# Designing a minibinder against a Bacteroidota four helix bundle protein

A tryptophan sits on the helical face of this target, a four helix bundle protein from Bacteroidota. Around it lie a phenylalanine and an isoleucine, a stretch of serines and alanines, and a rim of lysines and arginines.

Target sequence: MKNQIINRTKVFALNCWKFCFKIPKSREYNAYVNQLIRSSSSVGANYRASQRAKSTADFINILKIVEEEIDESIYWLEIFEEILPEYKEEVEILKKEASELLAIMVSSINTTKRNQLKQKVK

The binder has 92 residues and meets this face with its helices 1, 2 and 4.

Starting binder: MTDLERLEQLWEEMGDESEAFDRNFDEVNAIGLEVLDQLEAEGIDPDTPEGEEKADRLLEQRLRERLPDLSELVVEHMVVFMRIFRRHFRRR

Modelled complex:
């Protein structure tokens, strides 16, 4: 199960890179491309790092970073969808995966917090 | 093997070391720009095979000098990534 999410977040980064590498050379787009590359790479790297978390608190904090980077990736993908409508279909595929991963991160955080409260017993 | 295929392979192989790419992204970009500035000063076109090869070699050298804790795998990934990146991004 967690191997599936490790793989999905890794593949998400790769697919965002592939999309970025298709964008026509333009000084105008360079900044947006850099932002999407950074945020999507962070999703893959940080989700993998969460699996090595040293504590429950550390795990939650790392997953919150993953959540923020997925949300930022969606933001840049929405920008690209608007300014490069010829890539709309590919962007929609990426956004769908990003949204599913986001839901998984939110669910994982909430489940972990719920279990942590049970252990506190006060 | 295409450069994109090599990039995918390296990303897969890096595993936990993928954090090094994320952590050092800004420094790698800065070094990449320094390499391009050097090629320009020498009159070398980075879009030629010879210029691309020199850019790769200079980048690898500077990465090892400024980020000596990076593994060989991460350095290779950064070099391949920046090679592809240079082909698709124009500074002007």
């Amino acid at each position: 199960m967690k191997n599936q999410i490790i793989n999905r977040t890794k593949v998400f980064a790769l697919n965002c890179w592939k999309f970025c590498f298709k964008i026509p050379k333009s000084r105008e787009y360079n900044a947006y491309v850099n932002q999407l590359i950074r945020s999507s790479s962070s999703v893959g790297a940080n989700y993998r790092a969460s699996q090595r978390a040293k504590s429950t608190a550390d795990f939650i904090n790392i997953l919150k970073i993953v959540e923020e980077e997925i949300d930022e990736s969606i933001y840049w993908l929405e920008i690209f969808e608007e300014i490069l409508p010829e890539y709309k279909e590919e962007v929609e595929i990426l956004k769908k995966e990003a949204s599913e991963l986001l839901a998984i991160m939110v669910s994982s955080i909430n489940t972990t917090k719920r279990n942590q409260l049970k252990q506190k017993v006060k | 093997m295409t450069d994109l295929e090599r990039l995918e392979q390296l990303w897969e192989e890096m595993g936990d070391e993928s954090e090094a790419f994320d952590r050092n992204f800004d420094e790698v970009n800065a070094i990449g720009l320094e390499v391009l500035d050097q090629l320009e000063a020498e009159g070398i076109d980075p879009d030629t095979p010879e210029g691309e090869e020199k850019a790769d070699r200079l980048l690898e050298q500077r990465l090892r000098e400024r980020l000596p804790d990076l593994s060989e795998l991460v350095v290779e990934h950064m070099v391949v990534f920046m090679r592809i990146f240079r082909r698709h991004f124009r500074r002007r």

Every structure and every verdict on binding here comes from computation, not from experiment. Each trial edits the parent, meaning the best binder so far, and its edits are carried forward only where stated.

## Helices 1 and 2 at the basic rim

Trial 1. Binder Asp16 forms salt bridges with target Arg48 and Arg52. What follows from changing aspartate 16 to isoleucine?

Result: Predicted binding is about the same. Ile16 rests against target Arg52, and binder Asp22 gains a hydrogen bond to target Asn46. The salt bridges may be worth little, or the new contacts may offset their loss.

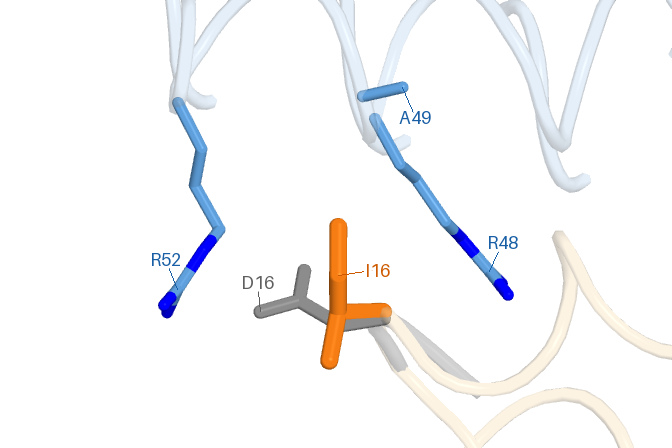
Aspartate 16 to isoleucine, with the old side chain gray, the new one orange, and target Arg48, Ala49 and Arg52 blue. These views use one predicted model apiece and draw its polar contacts as dashes; a bond that most other predictions lack is treated as absent in the text.

Trial 2. Binder Trp11 lies against target Lys10, Leu14 and Trp17 and hydrogen-bonds to the Lys10 backbone. What does tryptophan 11 to methionine do?

Result: Predicted binding is far weaker, and the binder has no reliable placement. Methionine is hydrophobic too, so the loss probably reflects the indole's broad surface, its hydrogen bond donor, or both.

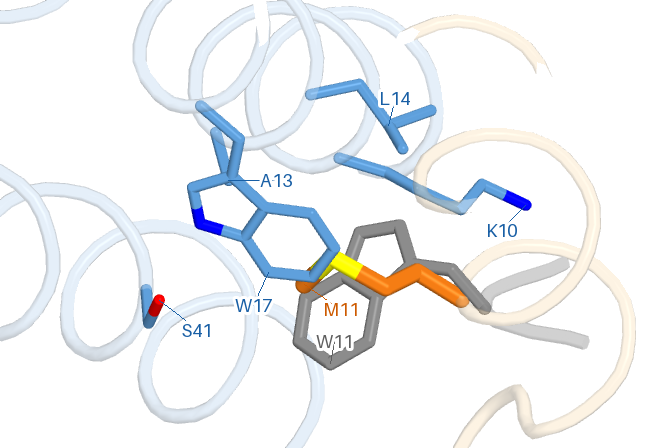
Tryptophan 11 to methionine, overlaid on the parent's pose near target Lys10, Leu14 and Trp17.

## The end of helix 4 and the start of helix 2

Trial 3. Binder His88 touches target Phe21 and hydrogen-bonds to its backbone, while binder Val75 has no lasting target contact. How does valine 75 to isoleucine with histidine 88 to methionine fare?

Result: The pair is expected to reduce affinity, and the pose becomes uncertain. Methionine cannot supply histidine's side-chain hydrogen bond, a plausible cause, though neither edit is tested alone.

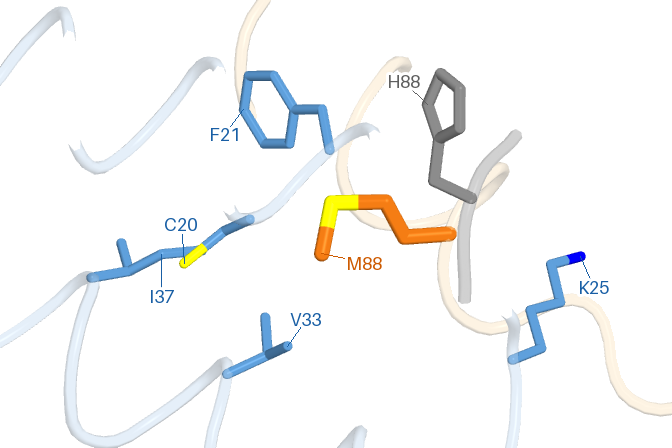
Histidine 88 to methionine beside target Cys20, Phe21 and Lys25.

Trial 4. Binder Gly15 grazes target Arg48, and binder Phe89 covers target Asn30 and Val33. What about glycine 15 to glutamine with phenylalanine 89 to serine?

Result: Much weaker binding is predicted, with no dependable pose. Serine gives up a large packing surface, and glutamine may strain a loop suited to glycine. Either could be responsible.

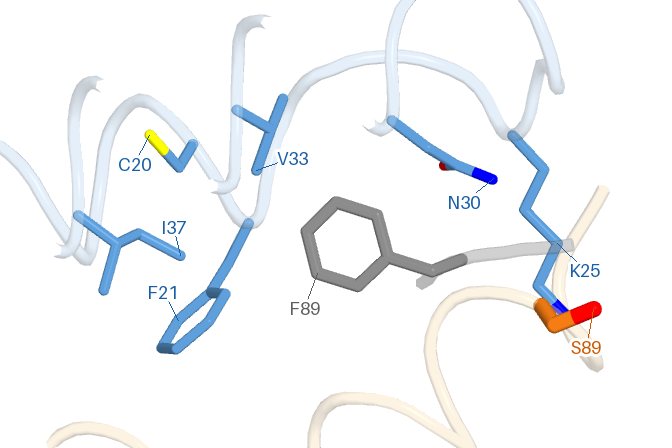
Phenylalanine 89 to serine, overlaid on the parent's pose near target Asn30 and Val33.

Trial 5. Binder Glu19 touches target Ala45 and Ala49 and pairs with Arg52, while binder His88 holds target Phe21. What comes of glutamate 19 to aspartate with histidine 88 to arginine?

Result: Predicted binding is weaker, and the new contacts cannot be assigned. Aspartate may fall short of its partner, and arginine may fit poorly near target Lys25.

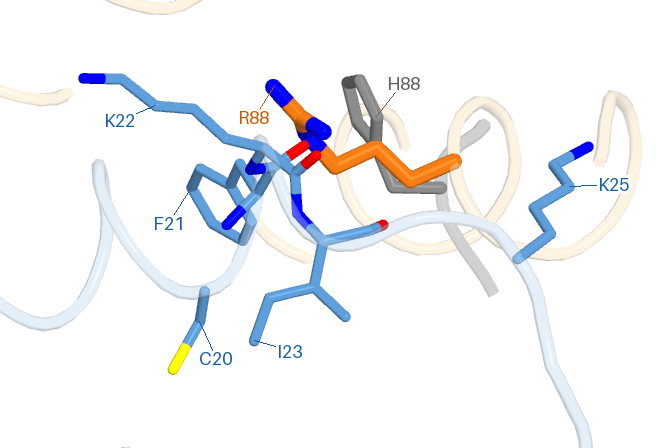
Histidine 88 to arginine, overlaid on the parent's pose near target Phe21 and Lys25.

## The middle of the face

Trial 6. Binder Asp22 sits against target Ser42 and hydrogen-bonds to it. What is the effect of aspartate 22 to valine?

Result: This single edit is expected to enhance affinity greatly, and it is carried forward. Val22 nestles against target Ser41 and Ser42. Burying a carboxylate probably costs more than the hydrogen bond repays, whereas valine covers these small residues with no charge to strip of water.

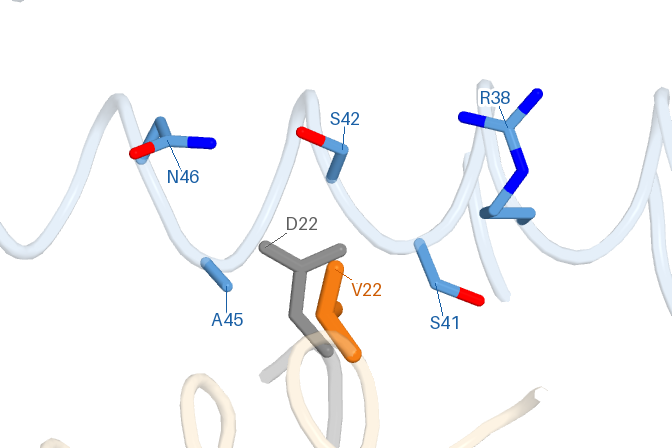
Aspartate 22 to valine facing target Arg38, Ser41 and Ser42.

Trial 7. Binder Ser18 touches target Ala45, binder Phe81 spans target Trp17, Phe21 and Ile37, and binder Ile84 meets target Phe21. What happens with serine 18 to aspartate, phenylalanine 81 to tyrosine and isoleucine 84 to threonine?

Result: Predicted binding is far weaker, although Asp18 forms salt bridges with target Lys10 and Arg48. Tyr81 keeps only target Ile37, and Thr84 still meets target Phe21. A partly buried charge at 18 or added polarity on the hydrophobic patch may outweigh the new bridges.

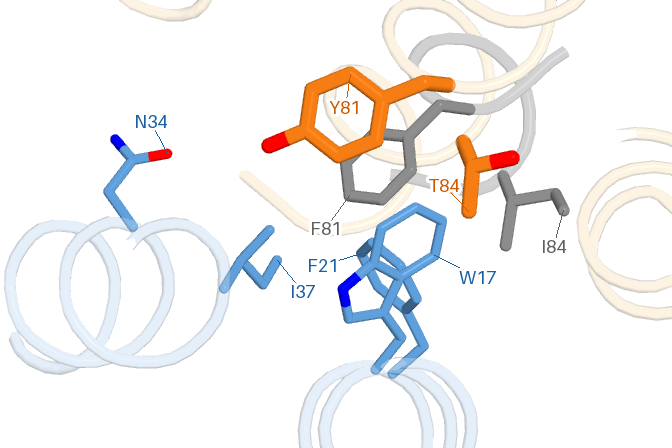
Phenylalanine 81 to tyrosine and isoleucine 84 to threonine near target Trp17, Phe21 and Ile37.

Trial 8. In this parent, binder Trp11 contacts target Lys10, Ala13 and Trp17, binder Phe81 spans the same hydrophobic patch, and binder Phe89 touches target Asn30. How do tryptophan 11 to aspartate, phenylalanine 81 to methionine and phenylalanine 89 to histidine fare together?

Result: They are expected to reduce affinity sharply, and no clear pose emerges. Given trial 2, losing Trp11 is probably enough, though the other edits may contribute.

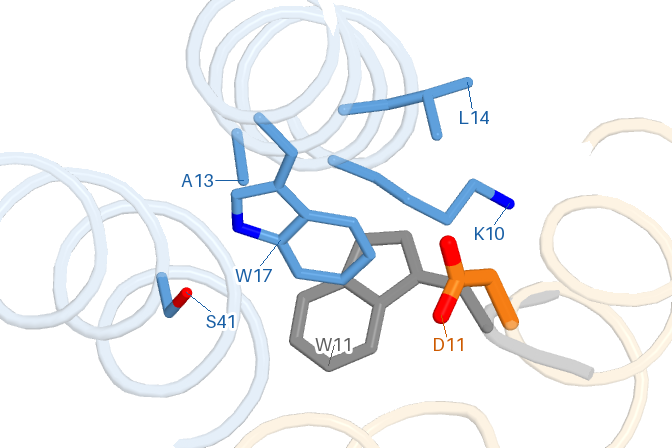
Tryptophan 11 to aspartate, overlaid on the parent's pose near target Lys10, Ala13 and Trp17.

Trial 9. Binder Glu8 touches target Leu14 and pairs with Lys18, binder Val22 covers the two target serines, and binder His88 holds target Phe21. What follows from glutamate 8 to arginine, valine 22 to alanine and histidine 88 to methionine?

Result: Binding is predicted to be much weaker, with the placement unresolved. Each edit could hurt: arginine faces a like charge, alanine covers less surface, and methionine gives up a hydrogen bond.

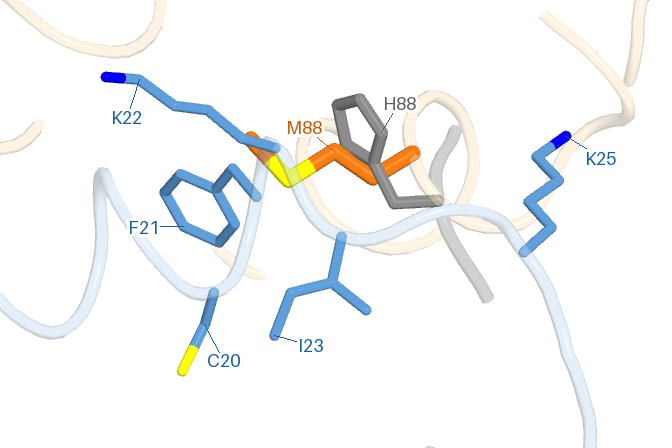
Histidine 88 to methionine, overlaid on the parent's pose near target Phe21, Ile23 and Lys25.

## The flanks and the aromatic patch

Trial 10. Binder Glu12 forms a salt bridge with target Lys10, and the backbone of binder Arg87 hydrogen-bonds to target Lys25. What do glutamate 12 to tryptophan and arginine 87 to lysine do?

Result: Expected affinity hardly moves. Trp12 lies across target Asn7, Lys10 and Val11, perhaps making up for the salt bridge. Lys87 keeps the backbone bond, which needs no particular side chain.

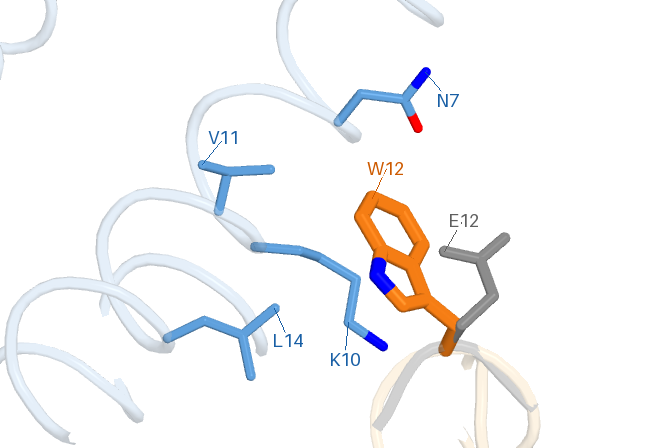
Glutamate 12 to tryptophan beside target Asn7, Lys10 and Val11.

Trial 11. Binder Glu19 now touches only target Ala45, while binder Phe81 contacts target Trp17, Phe21 and Ile37. What about glutamate 19 to methionine with phenylalanine 81 to tyrosine?

Result: Predicted binding is stronger, and both edits are carried forward. Met19 stretches over target Ala45 and Asn46, while Tyr81 touches target Phe21 and Ile37 but leaves Trp17. An uncharged chain may suit the alanine surface better, but this trial cannot separate the edits.

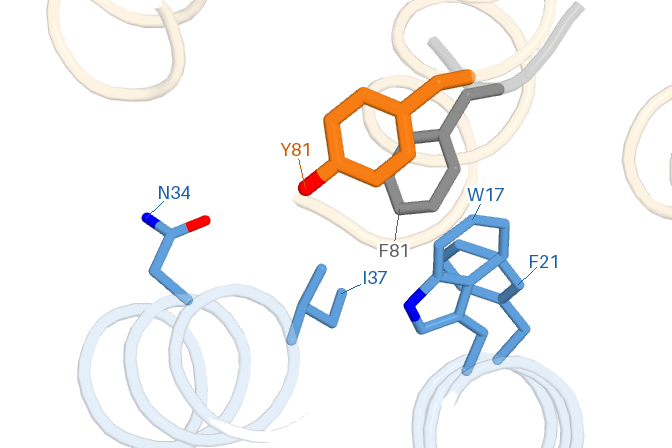
Phenylalanine 81 to tyrosine among target Trp17, Phe21, Asn34 and Ile37.

Trial 12. Binder Leu33 makes no consistent target contact, and binder Tyr81 touches target Phe21 and Ile37. What comes of leucine 33 to glutamate with tyrosine 81 to phenylalanine?

Result: Predicted binding stays level. Glu33 finds no steady partner, and Phe81 regains target Trp17. Both positions appear to tolerate these exchanges.

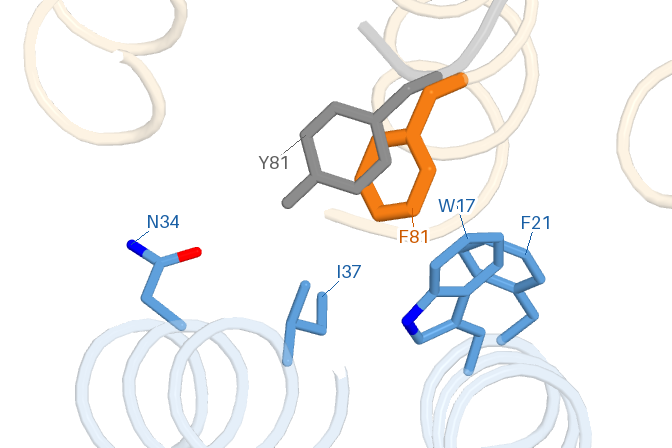
Tyrosine 81 to phenylalanine near target Trp17, Phe21 and Ile37.

Trial 13. Binder Glu12 pairs with target Lys10, binder Met19 covers target Ala45 and Asn46, and binder Arg91 makes a backbone hydrogen bond to target Arg27. How do glutamate 12 to glycine, methionine 19 to leucine and arginine 91 to tyrosine fare?

Result: Little change in affinity is expected. Gly12 and Tyr91 only brush target Lys10 and Asn30, respectively, and Leu19 retains target Ala45. Leucine seems a workable hydrophobic substitute, though new contacts from binder Phe89 to target Phe21 and Val33 could mask losses.

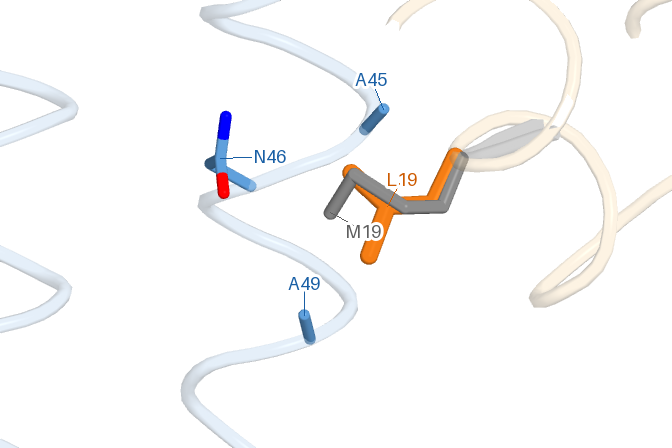
Methionine 19 to leucine over target Ala45, Asn46 and Ala49.

Trial 14. Binder Tyr81 rests on target Phe21 and Ile37. What does tyrosine 81 to phenylalanine do alone?

Result: Predicted binding is essentially unchanged, despite restored contact with target Trp17. Either ring appears to serve, which points to Met19 as the source of the gain in trial 11 and casts suspicion on the other two edits in trial 7.

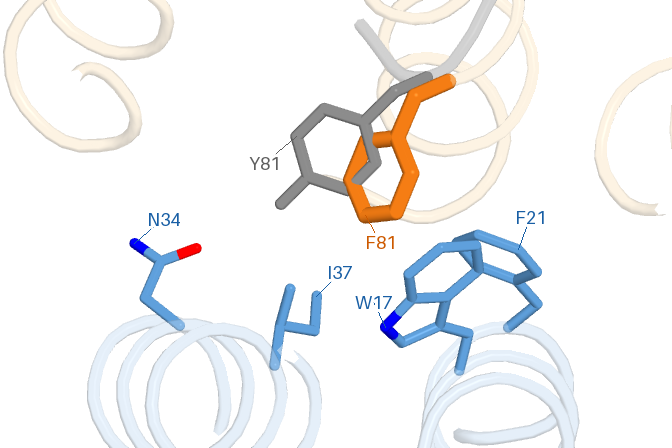
Tyrosine 81 to phenylalanine facing target Trp17, Phe21, Asn34 and Ile37.

Trial 15. Binder Met19 lies over target Ala45 and Asn46, and binder Tyr81 over target Phe21 and Ile37. What happens with methionine 19 to serine and tyrosine 81 to asparagine?

Result: The edits are expected to reduce affinity greatly. Ser19 scarcely reaches target Ala45, and Asn81 only skims target Trp17. Short polar side chains probably leave both surfaces poorly covered, though each edit's share is unknown.

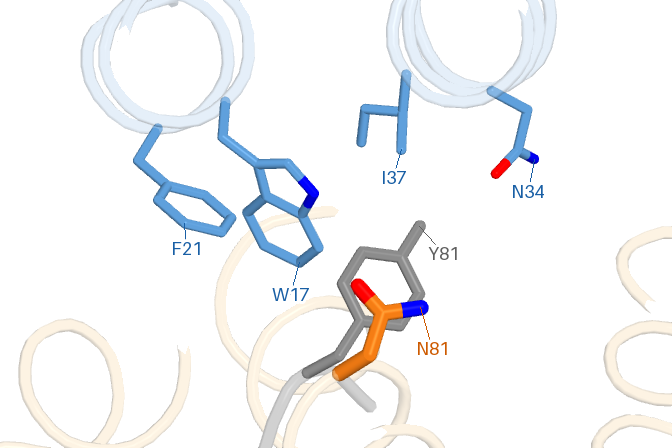
Tyrosine 81 to asparagine near target Trp17, Phe21 and Ile37.

Trial 16. Binder Leu4 leans on target Lys18 and Phe21, binder Asp16 pairs with target Arg48 and Arg52, and binder Arg92 grazes target Arg27. What follows from leucine 4 to lysine, aspartate 16 to valine and arginine 92 to lysine?

Result: Far weaker binding is predicted. Lys4 hardly reaches target Phe21, Val16 still touches both arginines, and Lys92 has no stable contact. Since isoleucine is tolerated at 16, the likeliest cause is Lys4, which trades hydrophobic packing for a positive charge near target Lys18.

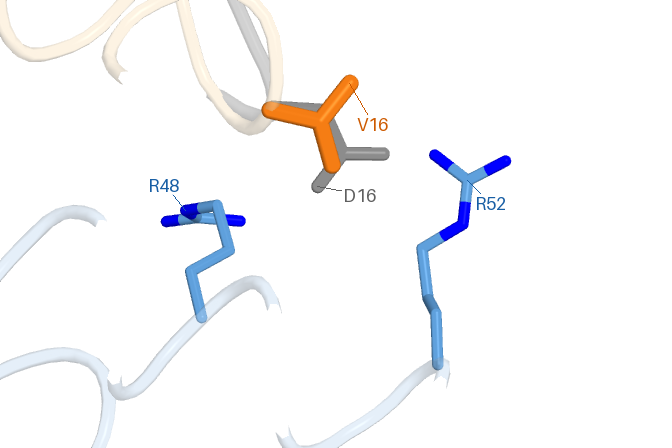
Aspartate 16 to valine beside target Arg48 and Arg52.

## Around the target's loop

Trial 17. Binder Glu12 pairs with target Lys10, while binder Phe85 and Phe89 touch target Asn34 and Asn30, respectively. What do glutamate 12 to glutamine, phenylalanine 85 to lysine and phenylalanine 89 to glutamate do?

Result: Predicted binding is comparable to the parent's. Gln12 touches target Leu14, Lys85 hydrogen-bonds to target Asn34, and Glu89 stays on target Asn30 while its backbone bonds to target Lys25. This polar edge seems to accept hydrogen bonds in place of aromatic packing.

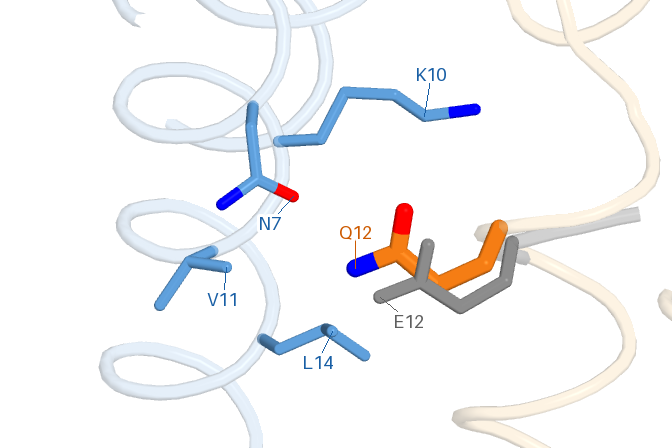
Glutamate 12 to glutamine near target Lys10 and Leu14.

Trial 18. Binder Asn29 brushes target Asn34, binder Tyr81 touches target Phe21 and Ile37, and binder His88 bonds to the target Phe21 backbone. What about asparagine 29 to phenylalanine, tyrosine 81 to phenylalanine and histidine 88 to methionine?

Result: Predicted binding is weaker. Phe29 only skims target Asn30 and Asn34, Phe81 regains target Trp17, and Met88 touches target Phe21 without the hydrogen bond. Every variant lacking His88 ranks below its parent, suggesting that the bond matters, although other edits always accompany the change.

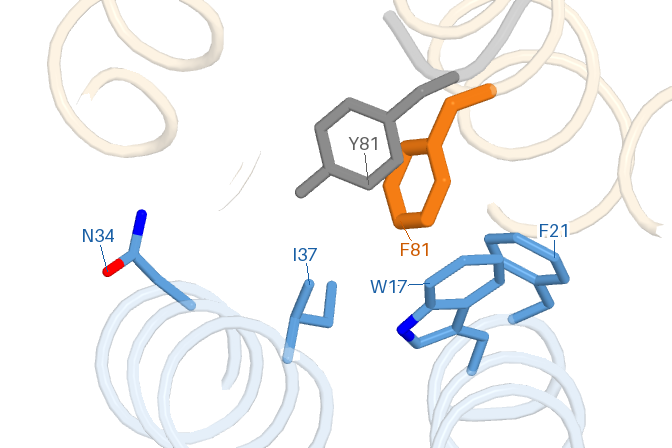
Tyrosine 81 to phenylalanine beside target Trp17, Phe21 and Asn34.

Trial 19. Binder Leu33 has no steady partner, binder Phe85 touches target Asn34, and binder Arg90 lies along target Lys25 and Ser26 with a backbone bond to Asn30. What comes of leucine 33 to glutamate, phenylalanine 85 to methionine and arginine 90 to methionine?

Result: The three are expected to enhance affinity, and all are kept. Glu33 forms a salt bridge with target Arg27, which also bonds to the backbone of binder Met90. Met85 settles against target Phe21 and Val33, and binder His88 gains a backbone-to-backbone bond with target Ser26. Glu33 shows no benefit in trial 12, so any contribution may depend on its companions, perhaps on removing a positive charge beside this basic loop.

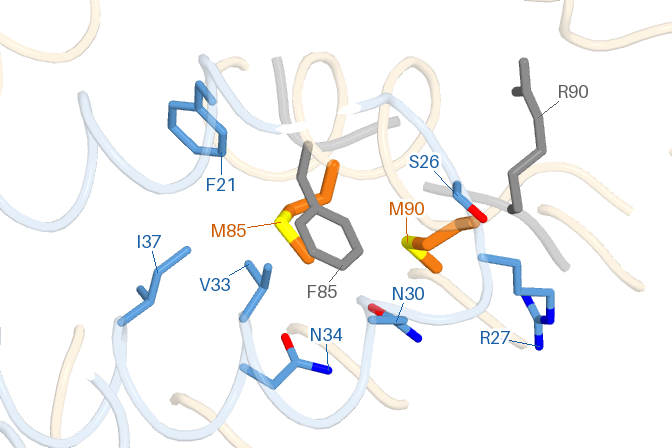
Phenylalanine 85 to methionine and arginine 90 to methionine near target Phe21, Arg27 and Val33.

## The whole interface

The best design overall comes from trial 19: MTDLERLEQLWEEMGDESMAFVRNFDEVNAIGEEVLDQLEAEGIDPDTPEGEEKADRLLEQRLRERLPDLSELVVEHMVVYMRIMRRHFMRR

It differs from the start by Met19, Val22, Glu33, Tyr81, Met85 and Met90. Its predicted binding is far stronger, and its interface is modelled with confidence.

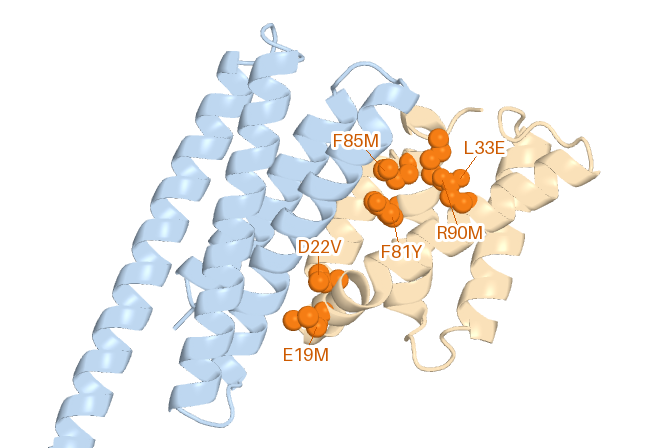
The final complex, with the target pale blue, the binder pale orange, and side chains that differ from the start as orange spheres.

The predictions favor a tryptophan at binder position 11, beside target Trp17, and nonpolar cover for the target's small residues: valine at 22 over Ser41 and Ser42, and methionine or perhaps leucine at 19 over Ala45. Phenylalanine and tyrosine serve about equally at 81. Less directly, grouped edits support keeping binder Leu4, Ile84 and His88 around target Phe21, and combining binder Glu33, Met85 and Met90 near the target's loop.

Binder position 12 accepts varied side chains, and the salt bridges at 16 appear replaceable, so the target's basic rim does not call for acids everywhere. The predictions argue against replacing Trp11 or placing aspartate at 22, and more tentatively against short polar residues at both 19 and 81, or positive charges at 4 and 8 facing target Lys18.